Designing a minibinder against an actinomycete polyketide cyclase

The target, a polyketide cyclase from Actinomycetes: MLDSGPRRAHDGDVDRTSVVVSREVTASPSVVFGLLADPRRHPEIDGSDMVRADDGASPVTAVGQVFRMHVHHPRAGDYRTDNLVTRFLRDVEVAWRTGPVDGTPPGWEWRWRVDATAAGSLVSLTYDWSDVDDPEIHRRVGGFPAVPVTALERTLERLEAVVA

The starting binder, an 80-residue miniprotein: MVKLTKVKITDFKDYLRVRTVSENGRESIFVYDKVIEDGKLVYDFAFGLLHATAETKDAAKVYLEERGYSVIDSEAERRR

Backbone model:
Amino acid sequence: MLDSGPRRAHDGDVDRTSVVVSREVTASPSVVFGLLADPRRHPEIDGSDMVRADDGASPVTAVGQVFRMHVHHPRAGDYRTDNLVTRFLRDVEVAWRTGPVDGTPPGWEWRWRVDATAAGSLVSLTYDWSDVDDPEIHRRVGGFPAVPVTALERTLERLEAVVA
Amino acid sequence: MVKLTKVKITDFKDYLRVRTVSENGRESIFVYDKVIEDGKLVYDFAFGLLHATAETKDAAKVYLEERGYSVIDSEAERRR
């Protein structure tokens, strides 16, 4: 089997500190946001196939909440993550930083933004590692992005299908 | 140095997965690629998850070396 670990950098990727993918969907901002703010629904849309189930999570309603997820990595196996909510604006934006159970998130952030459009919503997902300054963290995670852009695009495709 | 209370080594065709528990109960996962260097099998650090800090990584390396694994981190060594 060829490399199943972190992906190698490509054309200027070493200077990149975030990735953004976007997709217009026909559902309203409140319908889309309701799914994004509900960790129990995340396995329905996760395009990496790594996020497998919530671990007794409640819907997100505020910054500072933590939700726990069951995750699978092809090489590392099964584990859990704690996700610290860093942004919350109902129907507009929710973000969190992923880290070890009962630990401090190393600094990368998942950020969702929902903008109303004439046809429904424009949904944007940002994967942001600009606050991960320690080169040791970069090496320990195998470099960024640790989740390929195609998996993020697939998350948006699945989101569109689920909320259709 | 962090003391490990449990270590599980799983040997795959192309890599080694090492799951550790520290004395404080924290878990870490380390993945090493299998590489041939000068005719010898070595285990080159690929990435870590959970509580994979410099300290727990070093503890895992010591544990593995005591048991006959040759452990390297070629990315870190190139920066010297």

The site had two main parts. The target's stretch from His73 to Tyr79 met the binder's sheet, with Pro100 and Val101 nearby. The target's helical Arg139, Arg140 and Val141 met the binder's fourth strand and loops. All structures and binding effects here are model predictions, and experiments might show otherwise.

Trial 1. As for p.Asp14Ala, p.Ala46Gly and p.Phe47Val, the binder ended up with far worse predicted binding, and no reliable pose emerged. Binder Phe47 had packed against target His73, Arg75, Ala76 and Val141, whereas the other two positions made little or no contact. Valine was probably too short to span both parts of the site, though its effect was not isolated.

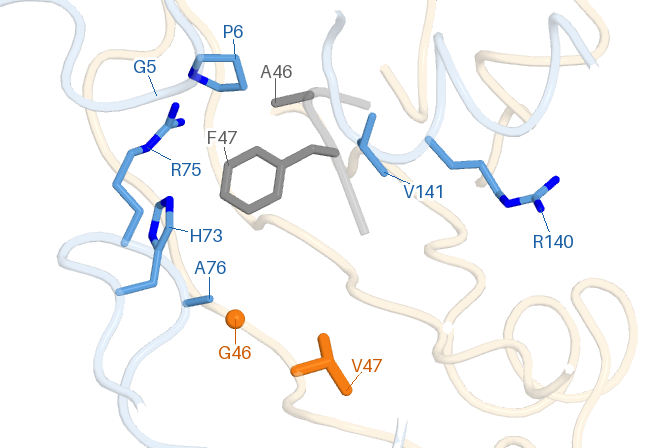
p.Phe47Val and p.Ala46Gly laid onto the earlier pose near target His73, Arg75, Ala76 and Val141, with old side chains gray, new ones orange and target residues blue. Here and below, any dashes link polar atoms that lie close in one sampled model; the text goes by what most predictions agree on, which may be fewer bonds.

Trial 2. Due to p.Gly48Ser and p.Ala54Glu, the predicted interaction was reinforced. Binder Ser48 kept the backbone-to-backbone hydrogen bond with target Arg140 and added another bond to that residue's backbone. Binder Glu54 formed a salt bridge with Arg140, which alanine had only grazed, and packed against it and target Glu136. The firmer hold on Arg140 apparently outweighed having two glutamates close together. This design became the running best.

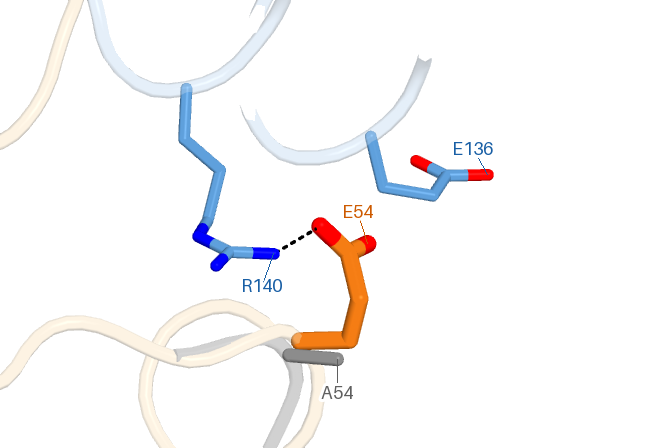
p.Ala54Glu with target Glu136 and Arg140.

Trial 3. Predicted binding after p.Tyr15Val, p.Tyr32Arg and p.Ala76Arg was far worse than that of the running best, with no dependable pose. Binder Tyr15 had packed on target Arg75 and bonded to the backbone of target Pro74, which valine's side chain could not do. Binder Ala76 had rested on target Arg139, so arginine there risked repulsion. Binder Tyr32 had no lasting contact.

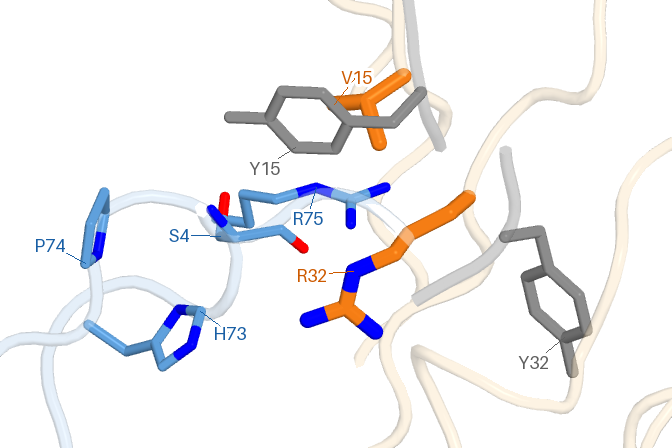
p.Tyr15Val and p.Tyr32Arg laid onto the earlier pose, with target Pro74 and Arg75.

Trial 4. As for p.Ile29Lys and p.Ala76Gly, modelled binding ended up far worse. Binder Ile29 had packed on target Ala76 and Tyr79. The pose changed, and lysine instead paired with target Asp131 and Asp133 and bonded to the backbone of Ser130. Binder Gly76 lost alanine's contact with target Arg139. The new salt bridges apparently could not compensate for the original packing.

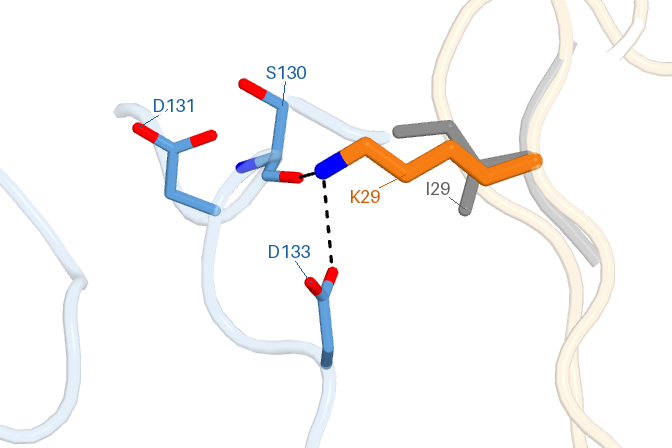
p.Ile29Lys with target Ser130, Asp131 and Asp133, the old binder laid onto the new pose.

Trial 5. Due to p.Glu27Pro, p.Leu50Gly and p.Lys57Arg, the predicted interaction was severely undermined, leaving the pose uncertain. Binder Leu50 had packed on target Tyr79, and position 57 kept a positive charge that had lain near target Arg139. Binder Glu27 had no stable contact, but proline lacks a backbone amide hydrogen and may have disrupted the third strand.

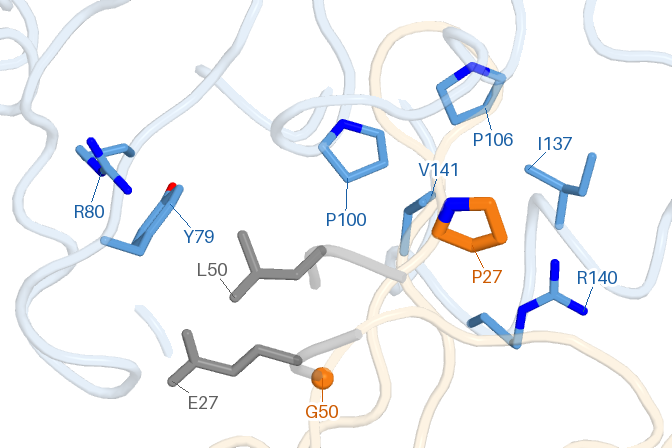
p.Leu50Gly and p.Glu27Pro laid onto the earlier pose, with target Tyr79 and Pro100.

Trial 6. Computed binding after p.Phe45Gln, p.Leu50Phe and p.Arg79Gln was far worse than that of the running best. Binder Phe50 added contacts with target Pro100 and Arg140, and binder Gln79 hydrogen-bonded to target Arg139. However, binder Gln45 lost the ring's packing on Arg140, Ser48 lost its extra bond, and packing on target Ala76 and Val141 diminished. Peripheral gains seemingly mattered less than central losses.

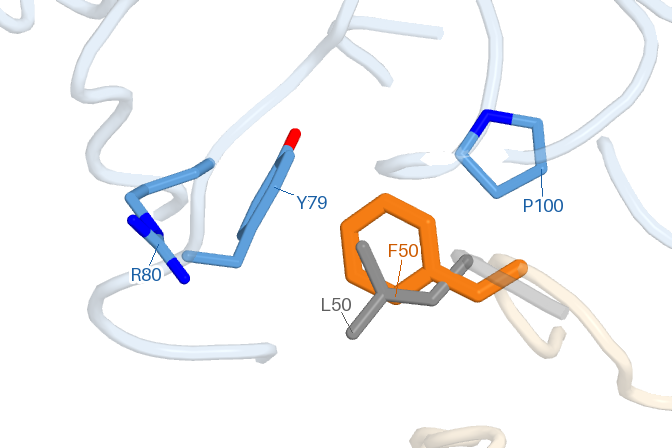
p.Leu50Phe with target Tyr79, Arg80 and Pro100.

Trial 7. As for p.Tyr15Asp, p.Arg17His and p.Asp33Ala, the binder was predicted to bind far worse and could not be reliably placed. All three original residues had held target Arg75: Tyr15 by packing, Arg17 through backbone hydrogen bonds to it and target Ala76, and Asp33 by a salt bridge. Changing them together probably dismantled that hold.

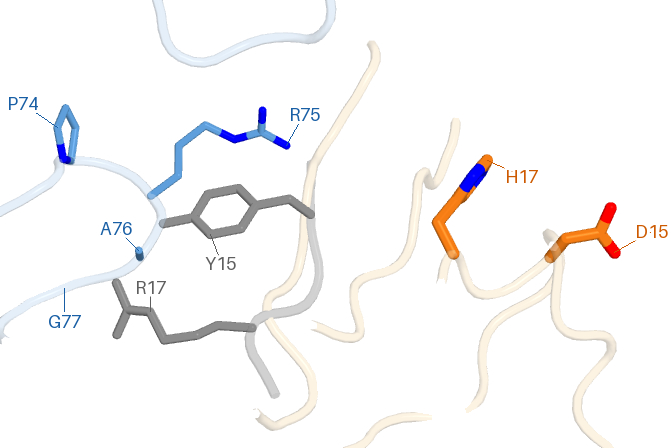
p.Arg17His and p.Tyr15Asp laid onto the earlier pose, with target Pro74, Arg75 and Ala76.

Trial 8. Due to p.Arg17Gln, p.Phe47Met and p.Asp73Glu, the modelled interaction was undermined. Binder Gln17 preserved arginine's contacts, and binder Glu73 kept the salt bridge with target Arg139. Binder Met47 retained only target His73, losing Arg75, Ala76 and Val141. This suggested that a flexible hydrophobic chain was a poor substitute for the broad ring.

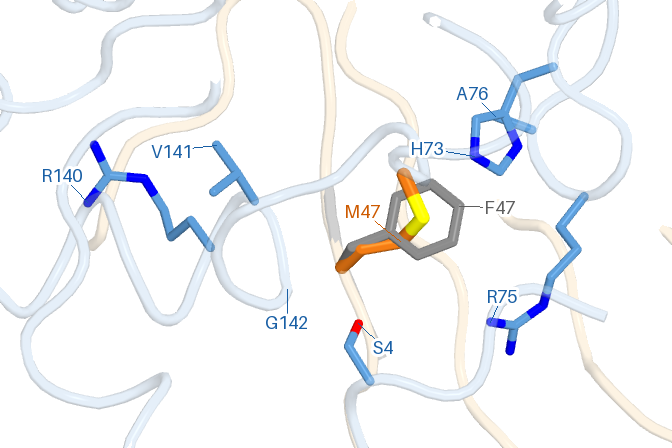
p.Phe47Met with target His73, Arg75, Ala76 and Val141.

Trial 9. Predicted binding after p.Ser48Asn and p.Tyr69Phe was worse than that of the running best. Binder Asn48 kept the backbone pairing with target Arg140 and both packed on it and bonded to it, but serine's extra bond to its backbone disappeared. So did binder Tyr15's bond to target Pro74. Binder position 69 stayed outside the interface, so serine's smaller size may have mattered.

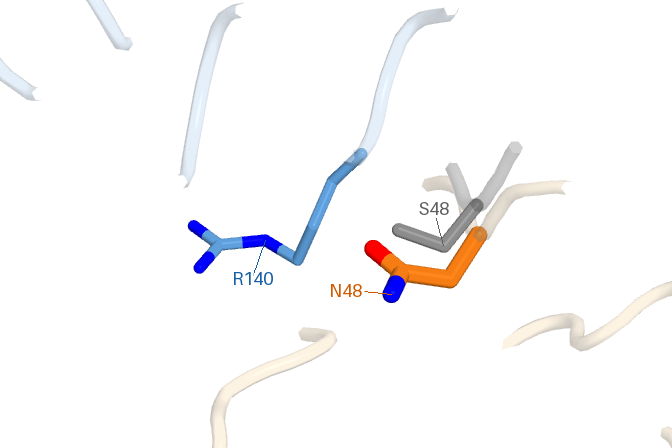
p.Ser48Asn with target Arg140.

Trial 10. As for p.Glu27Lys, p.Tyr43Glu and p.Lys57Glu, predicted binding ended up far worse, without a trustworthy pose. Binder Glu27 and Tyr43 had no persistent target contacts, and replacing binder Lys57 with an acid might have relieved repulsion from target Arg139. The contacts did not explain this result.

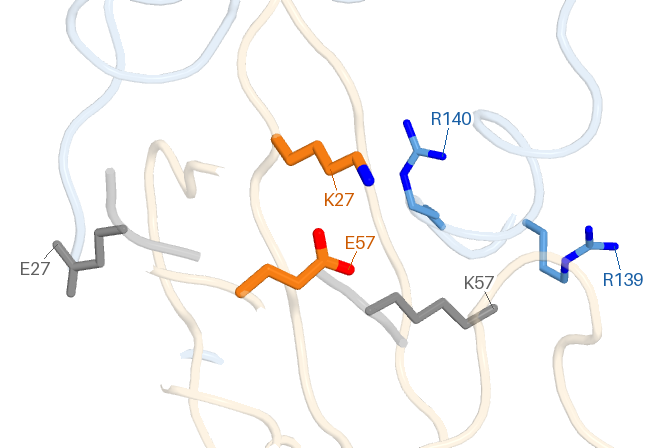
p.Lys57Glu and p.Glu27Lys laid onto the earlier pose, with target Arg139 and Arg140.

Trial 11. Due to p.Arg17Lys, p.Arg26Met and p.Arg79Gln, the computed interaction was greatly undermined. Binder Lys17 still engaged target Ala76 but lost the bond to the backbone of target Arg75. Binder Tyr15 shifted its bond from target Pro74 to Arg75, and binder Val31 stopped packing on Arg75. The other replaced positions had made only glancing contacts. Positive charge alone seemed insufficient at position 17.

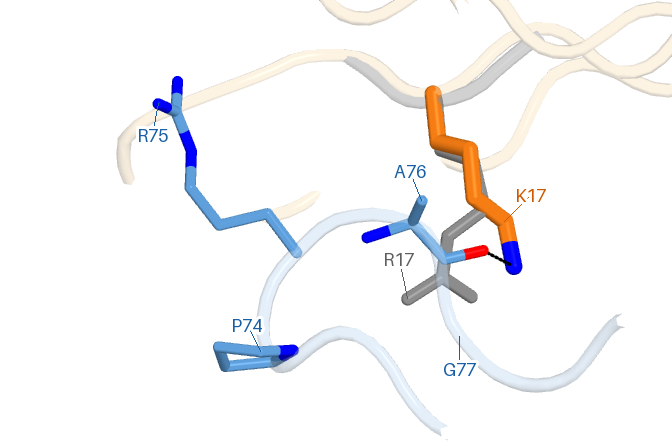
p.Arg17Lys with target Pro74, Arg75, Ala76 and Gly77.

Trial 12. Modelled binding after p.Ser48Trp, p.Thr53Asp and p.Asp73Tyr was far worse than that of the running best. Binder Trp48 lost both of serine's bonds to target Arg140, probably because its bulk held the backbones apart. Binder Tyr73 gave up the salt bridge with target Arg139, and binder Asp53 lost a faint contact with Arg140. Both target arginines thus lost partners.

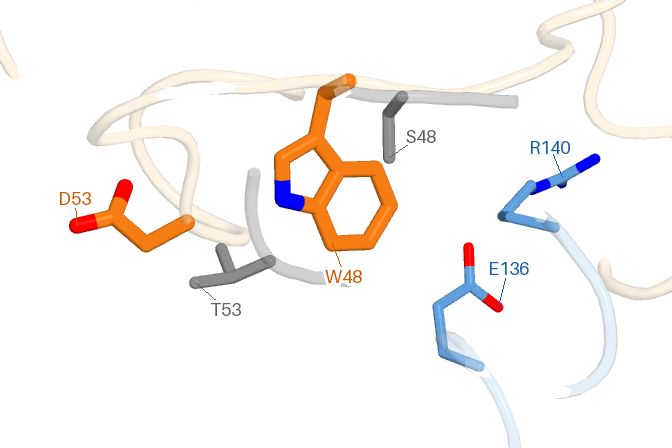
p.Ser48Trp and p.Thr53Asp with target Glu136 and Arg140.

Trial 13. As for p.Arg26Lys, p.Leu50Gly and p.Glu75Pro, the binder ended up with better predicted binding. Binder Lys26 lost a slight contact with target Asp102, Gly50 gave up packing on target Tyr79, and Pro75 lost a salt bridge with target Arg8. The gains came elsewhere: binder Arg19 bonded to the backbone of target Ala76, Lys57 packed on target Arg140, and the backbone of Ser74 bonded to target Arg139. The altered loops may have let the binder settle closer. Glycine at 50 was therefore unlikely to explain trial 5 alone. This design became the running best.

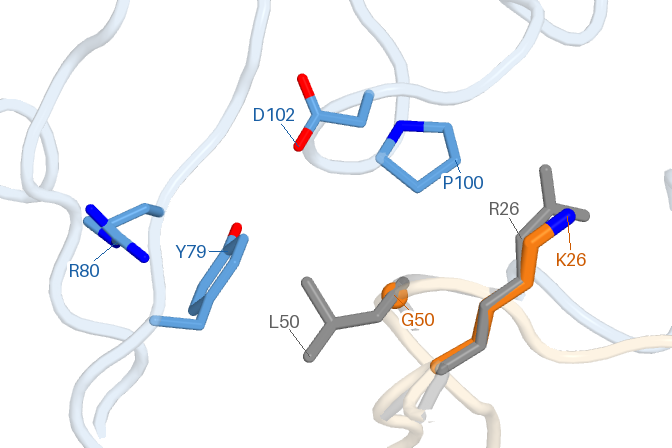
p.Leu50Gly and p.Arg26Lys with target Tyr79, Pro100 and Asp102.

Trial 14. Due to p.Tyr15Phe, p.Ile29Pro and p.Val31Ala, the predicted interaction was heavily undermined. Binder Phe15 still packed on target Arg75, but Pro29 and Ala31 only brushed the surface that their predecessors had covered, across target Arg75, Ala76 and Tyr79. Lost hydrophobic packing, perhaps with strand distortion from proline, was the likely cause.

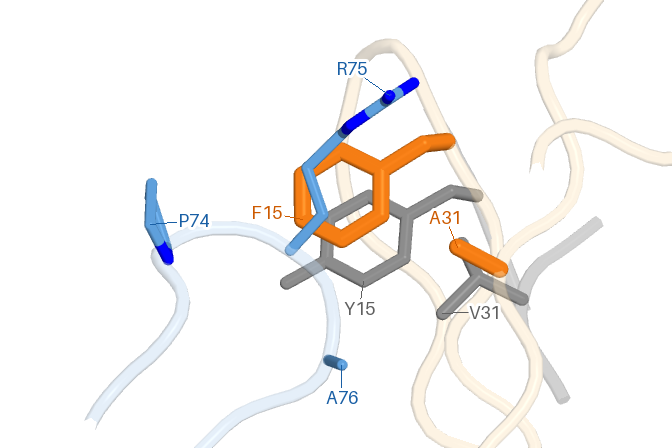
p.Tyr15Phe and p.Val31Ala with target Pro74, Arg75 and Ala76.

Trial 15. Computed binding after p.Ile29Met, p.Glu54Arg and p.Arg79Gln was worse than that of the running best. Binder Met29 kept target Tyr79 but lost target Ala76. Binder Arg54 forfeited the salt bridge with target Arg140, and binder Gln79 lost the packing on target Gly142. Removing the like charges beside target Glu136 and Arg139 apparently did not offset these losses.

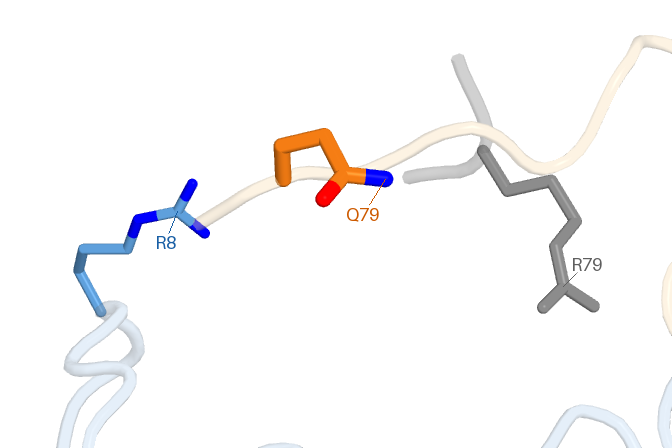
p.Arg79Gln with target Arg8, the old binder laid onto the new pose.

Trial 16. As for p.Ala46Val, p.Thr53Glu and p.Glu54Gln, the binder was predicted to bind about as well as before, and the running best was retained. Binder positions 46 and 53 remained marginal. Binder Gln54 lost the salt bridge with target Arg140 but also the repulsion from target Glu136, while binder Ala52 gained packing on Arg140. That bridge therefore seemed dispensable in this combination.

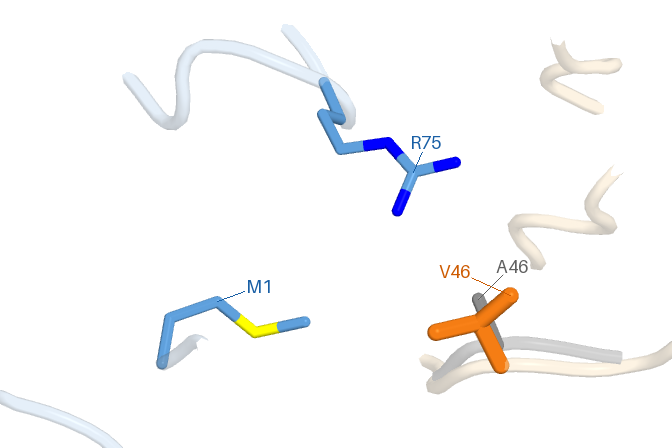
p.Ala46Val with target Met1 and Arg75.

Trial 17. Due to p.Tyr15Glu, p.Val31Asn and p.Ala52Asp, the modelled interaction was severely undermined, and no convincing pose remained. Binder Tyr15 and Val31 had packed on target Arg75, and the backbone of binder Ala52 had bonded to target Arg140. Adding acids near these arginines seemingly could not replace close packing.

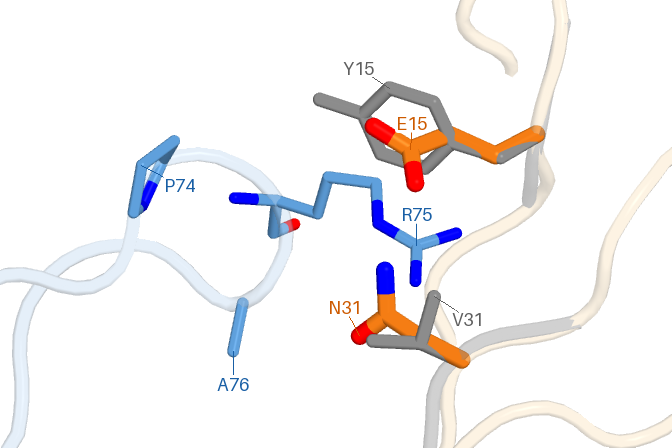
p.Tyr15Glu and p.Val31Asn laid onto the earlier pose, with target Pro74, Arg75 and Ala76.

The best design overall came from trial 13 and carried p.Arg26Lys, p.Gly48Ser, p.Leu50Gly, p.Ala54Glu and p.Glu75Pro. It was predicted to bind far better than the start, with a confidently modelled interface.

Its sequence: MVKLTKVKITDFKDYLRVRTVSENGKESIFVYDKVIEDGKLVYDFAFSLGHATEETKDAAKVYLEERGYSVIDSPAERRR

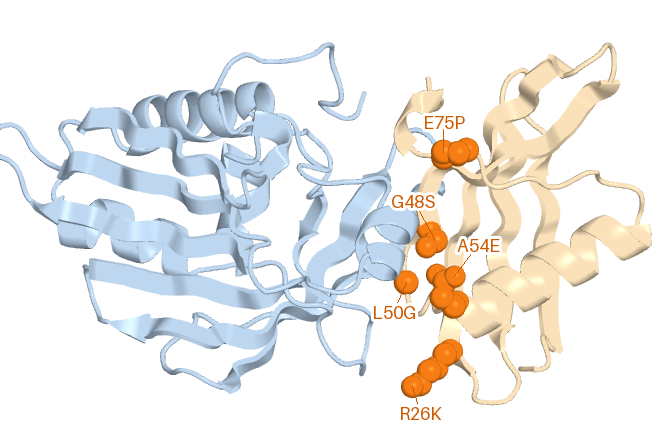
The whole final complex, with the target pale blue, the binder pale orange and side chains that differ from the start as orange spheres.

Although replacements were always tested in groups, the predictions favored a consistent arrangement. Against target His73 to Tyr79, they favored aromatic rings at binder positions 15 and 47, branched hydrophobic residues at 29 and 31, and Leu49 alongside. Binder Arg17 and Arg19 bonded to the target's backbone, and Asp33 paired with target Arg75. Around target Arg139 and Arg140, they favored a ring at binder position 45, a small serine at 48 that preserved backbone pairing, and an acid at 73. Binder position 54 accommodated glutamate or glutamine, and 50 needed no large side chain. The predictions disfavored designs that shrank or charged the hydrophobic patch, put proline in the third strand, crowded position 48, or traded close packing for charge pairing.